MraZ is a bacterial transcriptional regulator. The site in question combines a helical surface, running from Ile56 to Leu77, with neighbouring strands that carry Tyr48, Lys116 and Glu118 and an acidic loop around Asp39 and Glu41.

Target sequence: MFRGINVINLDAKGRLGIPTRYRMPLQKEANGHLVVTIDTEEHCLLLYPLPAWKEIEQKIESLPSFNRVTRRIQRLLIGHATELELDGSGRILLPSLLRVYAELDKRVMLIGQGKKFEIWDETKWDGGRDTWLAEGLGEDSGLPEQLLDLSL

The starting design is a 94-residue minibinder that meets this site with its third and fourth helices.

Starting sequence: QTVAEVIREIPELLAEAGEDGITEEVLAEIVEDVNLEQFEAILEFFADQVVSAIFDYIRSGSSSTFERFRAYFRAYEILERLYRRRRREEERSQ

Predicted complex (target, then binder):
Amino acid sequence: MFRGINVINLDAKGRLGIPTRYRMPLQKEANGHLVVTIDTEEHCLLLYPLPAWKEIEQKIESLPSFNRVTRRIQRLLIGHATELELDGSGRILLPSLLRVYAELDKRVMLIGQGKKFEIWDETKWDGGRDTWLAEGLGEDSGLPEQLLDLSL
Amino acid sequence: QTVAEVIREIPELLAEAGEDGITEEVLAEIVEDVNLEQFEAILEFFADQVVSAIFDYIRSGSSSTFERFRAYFRAYEILERLYRRRRREEERSQ
Repeated sequence: MFRGINVINLDAKGRLGIPTRYRMPLQKEANGHLVVTIDTEEHCLLLYPLPAWKEIEQKIESLPSFNRVTRRIQRLLIGHATELELDGSGRILLPSLLRVYAELDKRVMLIGQGKKFEIWDETKWDGGRDTWLAEGLGEDSGLPEQLLDLSL
Repeated sequence: QTVAEVIREIPELLAEAGEDGITEEVLAEIVEDVNLEQFEAILEFFADQVVSAIFDYIRSGSSSTFERFRAYFRAYEILERLYRRRRREEERSQ
């Protein structure tokens, strides 16, 4: 179960150092393999240990029929999904296309959310937090789903 | 029935009864009086809702968000089938 908010510098090549406290669980549970994809409602990235991503893929593949919506889902999720591996220094290299999508600059937020992480540009995250605090908590707040559940 | 009434009524039905409350008979009655242009607008609305629902599941990983996704997905499948049938019927009547 991954928890916590981390501010991390993204290096010039687009590498992100995974905080040390997450590395042993990621090695043990995923052999250091991760998958990154996009979130279409927020301009952020979703980062999963490979086994957790495989569970999601299997549920999508088990859908009873294919139609234009199924193809749209597959294009958005599977088409943007990229397998990553922790390097010897505990870093991952974020694909440049995905860094552009999430508008990542020098500082990013890595947010643990149970079975996965979110990656946000720090400025975008701070701006979103100010908005949802001003408007109250809800589905449009930009808060992680797990935080909304805990606020019950 | 207007587009606004349909896009309100079907989500209310899904929230109340889930996937099991969604049948071709029920949805056919809800869209009985819409024309093809309105029906196309309804389909696009629910296509967007299905995509939104799967991303809710991806973010949360919870079974309840997956169940909500399945309910919207089934509603979309049925609506698309009803739309295609109505379109064929109107083409033949011309």

All structures and outcomes here are computed, and none has been checked by experiment. Each trial makes substitutions in the binder and is judged against the incumbent, the best design so far.

If the binder takes histidine in place of Arg59, isoleucine in place of Phe66 and tyrosine in place of Glu77, its complex is predicted to form far less readily. In the incumbent, Arg59 makes salt bridges to the target's Asp39 and Glu41, Phe66 rests on target Lys59, and Glu77 hydrogen-bonds to target Ser65. The variant cannot be placed reliably, and any of these changes could be responsible.

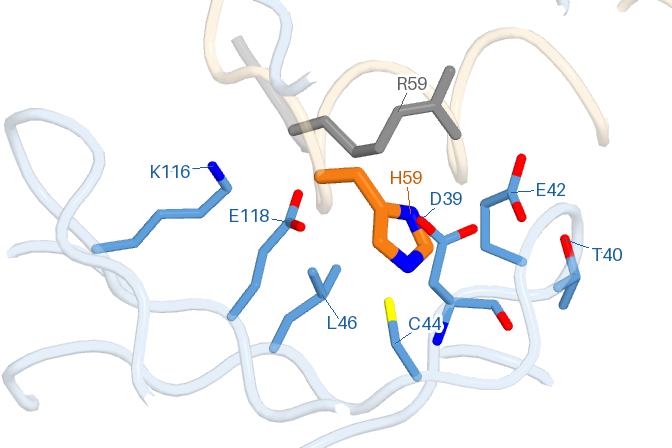
Histidine in place of Arg59, overlaid on the incumbent's pose near target Asp39, Lys116 and Glu118, with the old side chain gray, the new one orange and target residues blue. These views use one predicted model apiece and draw its polar contacts as dashes; only those that persist from model to model count as bonds in the text.

Glutamine in place of Arg86 yields a binder predicted to match the incumbent. Neither side chain keeps any hold on the target, so the lost charge seems immaterial.

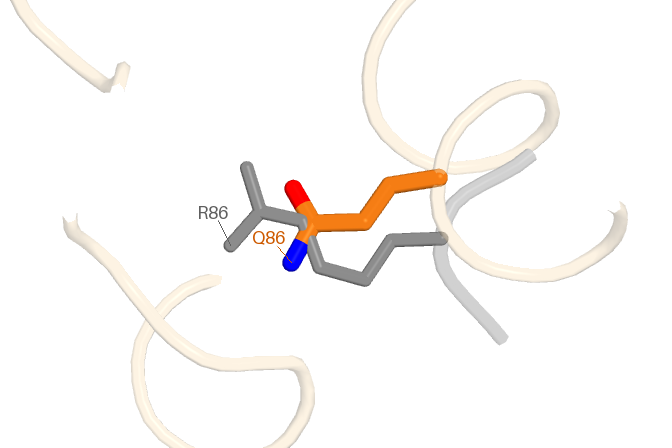
Glutamine in place of Arg86, with no target residue near enough to draw.

For leucine in place of Arg59 and isoleucine in place of Phe73, predicted affinity falls steeply. Leucine cannot pair with the acidic loop, and isoleucine lacks the ring that lies against the target's Leu63 and Pro64. With the binding mode now uncertain, the two effects cannot be separated.

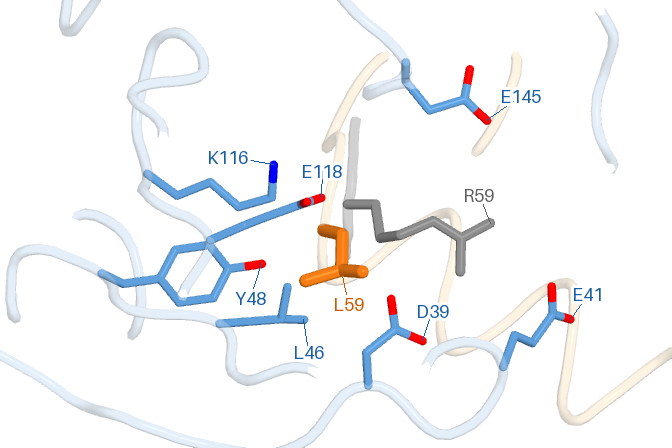
Leucine in place of Arg59, overlaid on the incumbent's pose near target Asp39, Glu41 and Glu118.

With alanine in place of Tyr76, the binder is predicted to grip far worse. The tyrosine covers the target's Asn67 and Val69, which a methyl group is probably too short to do. This substitution alone leaves the docking unresolved.

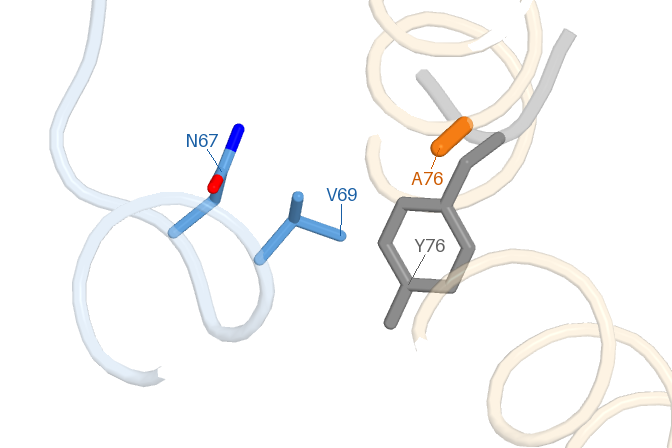
Alanine in place of Tyr76, beside target Asn67 and Val69.

Given phenylalanine in place of Ile54 and tryptophan in place of Arg59, the complex is expected to form much less readily, and no dependable arrangement emerges. Ile54 sits against the target's Ile73, where a ring may be too bulky, while tryptophan gives up the salt bridges at 59.

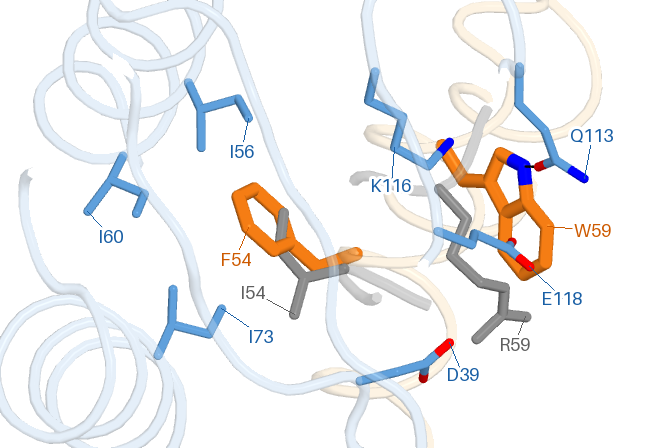
Tryptophan in place of Arg59 and phenylalanine in place of Ile54, with target Asp39, Ile73 and Glu118.

Arginine in place of Glu44, glutamate in place of Asp48 and lysine in place of Phe66 yield a far looser binder in the prediction. Both original acids pair with the target's Arg72. The new arginine and lysine would face target Arg72 and Lys59 respectively, so repulsion is plausible, though the model is too uncertain to show it.

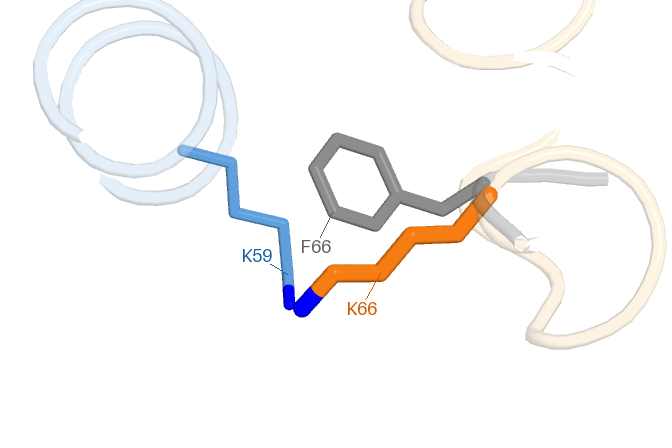
Lysine in place of Phe66, overlaid on the incumbent's pose beside target Lys59.

For glutamine in place of Ile54 and phenylalanine in place of Arg59, computed affinity drops sharply, again without a trustworthy placement. A polar amide replaces the greasy contact with target Ile73, and an uncharged ring replaces the partner of the acidic loop. Either could be costly.

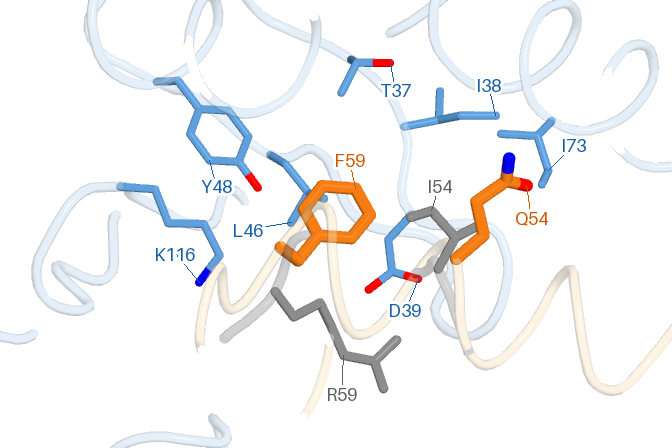
Phenylalanine in place of Arg59 and glutamine in place of Ile54, overlaid on the incumbent's pose near target Asp39, Tyr48 and Ile73.

With glutamate in place of Phe73, the modelled grip is far worse and the binder finds no settled position. The target's Leu63 and Pro64 offer a nonpolar surface, presumably a poor home for a carboxylate.

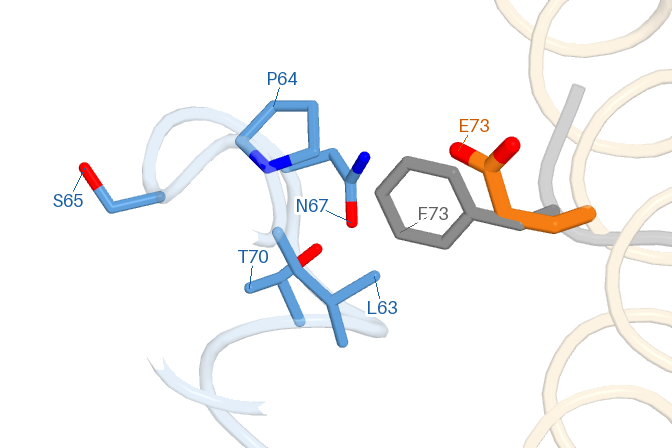
Glutamate in place of Phe73, near target Leu63, Pro64 and Thr70.

If leucine goes in place of Ala47, glutamate in place of Tyr57 and alanine in place of Tyr76, the complex is predicted to form far less readily, with no clear geometry. Ala47 normally touches target Val69, and Tyr57 target Lys59. Since alanine at 76 is damaging by itself, we learn little about the other two.

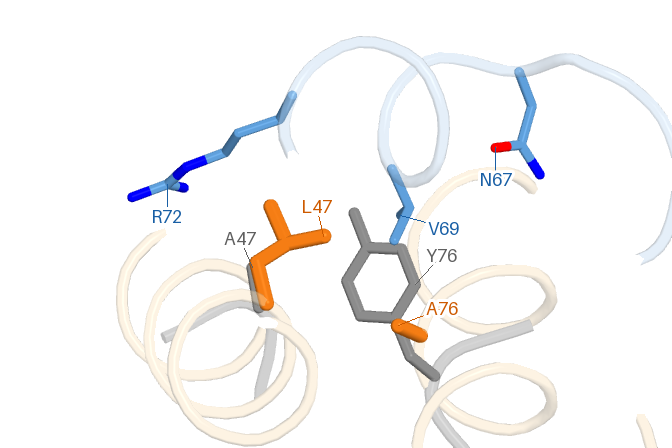
Alanine in place of Tyr76 and leucine in place of Ala47, with target Asn67, Val69 and Arg72.

Glycine in place of Ser52 yields a binder computed to be about equal to the incumbent. The serine's hydrogen bond to target Glu41 disappears, so it apparently contributes little.

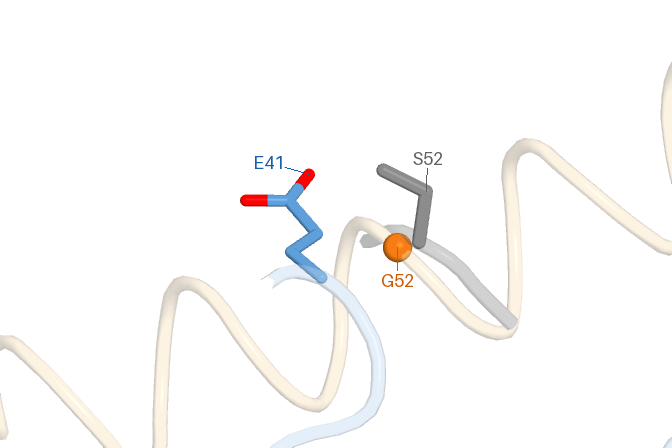
Glycine in place of Ser52, beside target Glu41.

For valine in place of Ile10, glutamate in place of Ala47 and tyrosine in place of Phe73, predicted affinity improves. Position 10 stays off the interface. Glu47 keeps alanine's contact with target Val69 and adds salt bridges to target Arg68 and Arg72. Tyr73 still lies on the target's Leu63 and Pro64, but also reaches Val69 and hydrogen-bonds to Asn67 and Thr70. These gains seem to outweigh binder Glu44 losing target Arg72 and binder Tyr76 leaving target Asn67, though the credit cannot be divided. This variant becomes the incumbent.

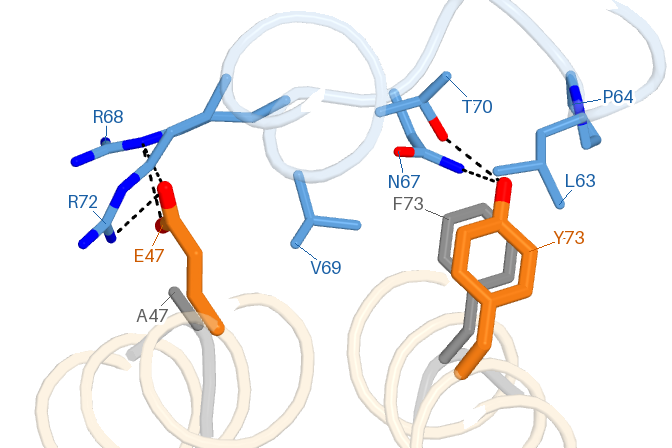
Tyrosine in place of Phe73 and glutamate in place of Ala47, with target Asn67, Arg68, Thr70 and Arg72.

With leucine in place of Phe55 and tyrosine in place of Phe66, the binder is expected to grip worse. Phe55 spans the target's Asp39, Thr40 and Leu77, whereas leucine only grazes Thr40. Tyr66 retains the contact with target Lys59, making position 55 the likelier cause.

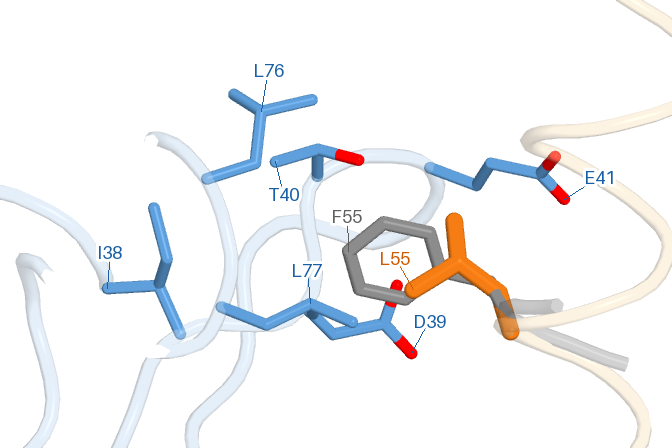
Leucine in place of Phe55, near target Asp39, Thr40 and Leu77.

If the binder takes histidine in place of both Tyr57 and Arg59, and methionine in place of Glu80, the modelled complex forms less readily. His57 trades packing against target Lys59 for a hydrogen bond. His59 keeps the backbone hydrogen bond with target Lys116 and gains a hydrogen bond to Glu118, but the salt bridges go, which may explain the decline. Met80 loses a marginal touch on target Asn67, and binder Ser52 releases target Glu41.

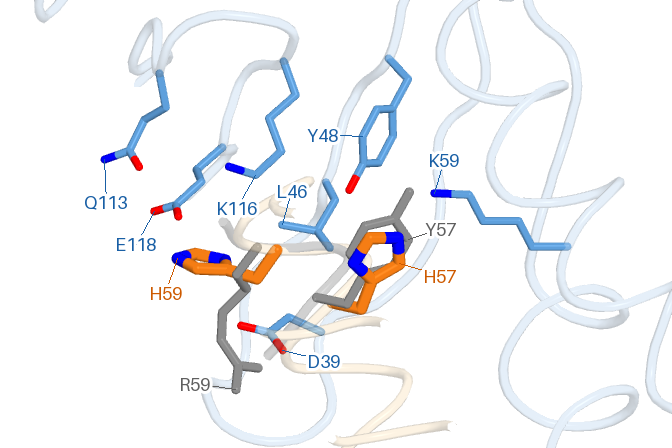
Histidine in place of Arg59 and Tyr57, with target Asp39, Lys59, Lys116 and Glu118.

Valine in place of Tyr73 yields a much looser predicted binder. The ring's packing and the hydroxyl's hydrogen bonds vanish together, suggesting that this position needs aromatic reach.

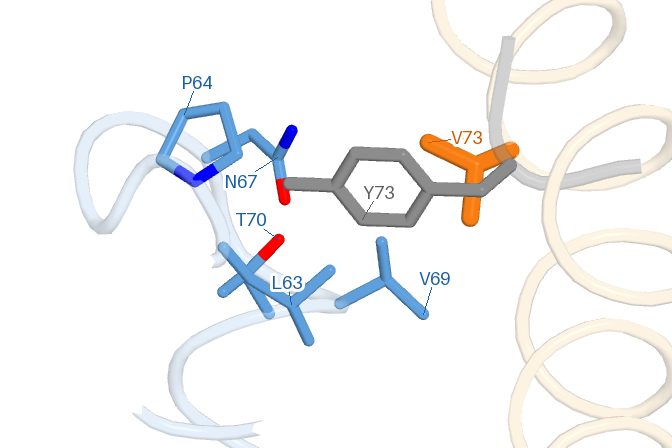
Valine in place of Tyr73, near target Leu63, Pro64, Asn67 and Thr70.

For arginine in place of Asp56 and tryptophan in place of Phe66, computed affinity rises. Asp56 sits close to the like-charged target Glu41, and arginine plausibly relieves that repulsion, although it makes no lasting contact here. Trp66 offers a broader ring to target Lys59, while binder Arg59 switches from target Glu41 to Glu118. Either substitution may be the helpful one, and both pass into the new incumbent.

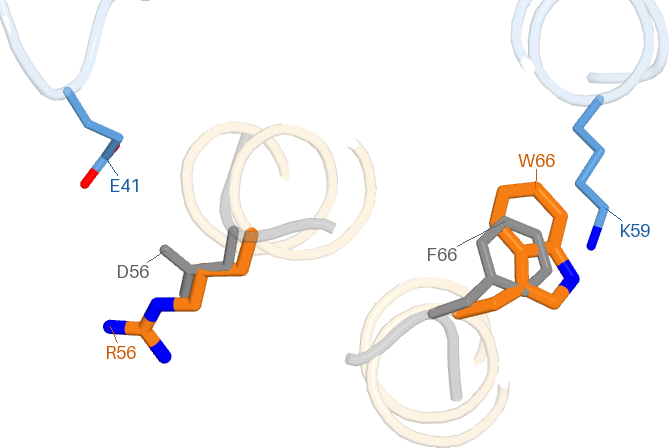
Tryptophan in place of Phe66 and arginine in place of Asp56, with target Lys59 and Glu41.

With tryptophan in place of Phe69, the predicted grip is far worse. Phenylalanine contacts the target's Leu63 and Ile73. Tryptophan keeps only Leu63, and binder Tyr73 loses its own contact there, as though the larger ring crowds its neighbour.

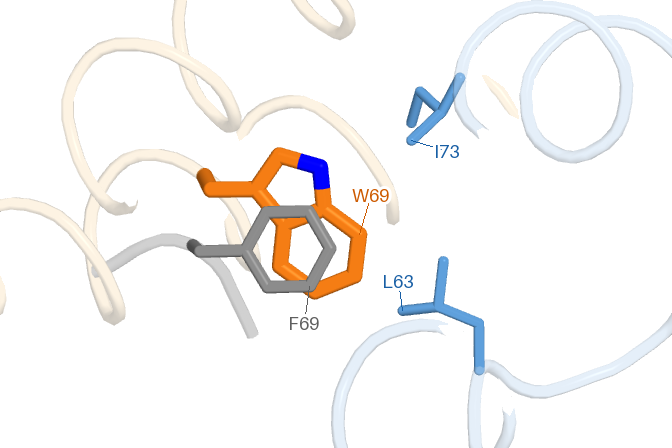
Tryptophan in place of Phe69, with target Leu63 and Ile73.

Given methionine in place of Gln1, tryptophan in place of Ile58 and tyrosine in place of Trp66, the complex is expected to form far less readily. Position 1 remains off the target, and Tyr66 still meets target Lys59. Trp58 keeps isoleucine's contacts with the target's Tyr48, Ile56 and Leu77 and adds Thr37 and Trp53. The contacts do not explain the loss, though excess bulk is a possibility.

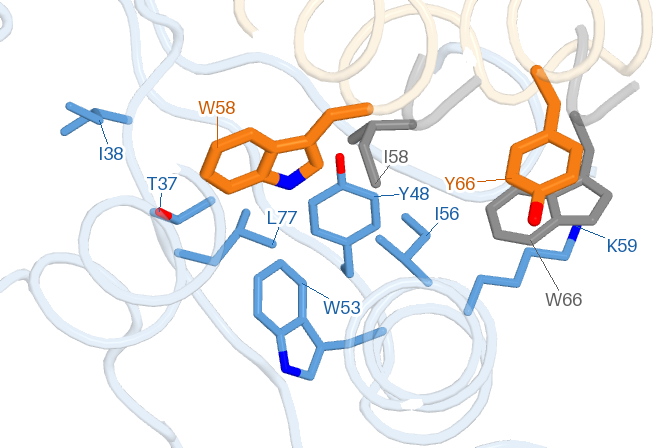
Tryptophan in place of Ile58 and tyrosine in place of Trp66, with target Tyr48, Trp53, Ile56 and Lys59.

Alanine in place of Ile58 yields a tighter predicted binder. It gives up packing on the target's Tyr48 and Ile56 but keeps the Leu77 contact and the backbone hydrogen bond to Tyr48. Binder Tyr57 now reaches target Ile56, so the smaller side chain may let the helix seat better. The substitution is kept.

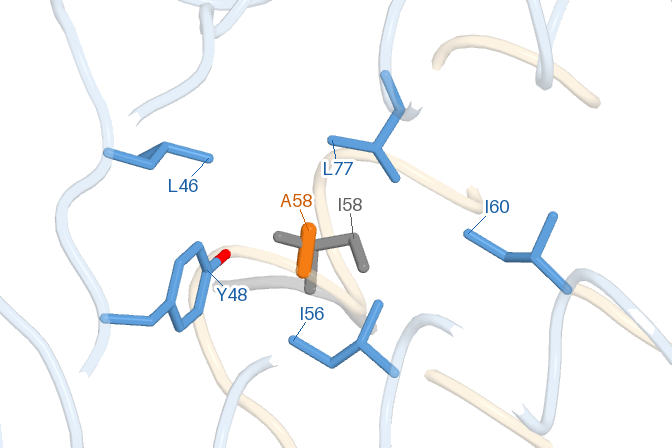
Alanine in place of Ile58, near target Tyr48, Ile56 and Leu77.

That variant is the best overall, carrying Val10, Glu47, Arg56, Ala58, Trp66 and Tyr73. It is predicted to bind far better than the starting design, through a confidently modelled interface in which Arg56 now pairs with target Glu41.

Final sequence: QTVAEVIREVPELLAEAGEDGITEEVLAEIVEDVNLEQFEAILEFFEDQVVSAIFRYARSGSSSTWERFRAYYRAYEILERLYRRRRREEERSQ

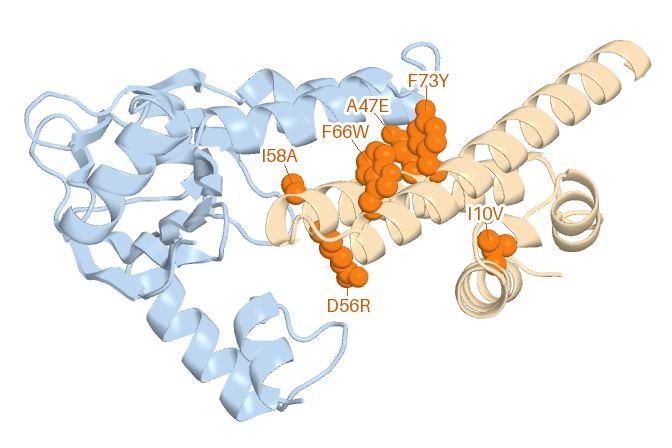
The final complex, with the target pale blue, the binder pale orange and side chains that differ from the start as orange spheres.

The predictions favor aromatic cover for the target's helical surface. On the binder, that means tyrosine at 73, where it both packs and hydrogen-bonds, tyrosine at 76 over target Val69, and phenylalanine at 69. Phe55, Tyr57, Trp66 and aliphatic Ile54 complete the packing, though these are tested only in combinations. Position 58 does best small, with its backbone bonded to target Tyr48.

Around that core, the favored designs match charges: acids at binder positions 47 and 48 for the target's Arg68 and Arg72, and arginines at 56 and 59 for its Glu41, Asp39 and Glu118. Every variant lacking Arg59 fares worse, although each carries other substitutions too. The predictions argue against an acid or a small aliphatic residue at 73, alanine at 76, tryptophan at 69 and, less certainly, bulk at 58 or like charges facing each other across the interface.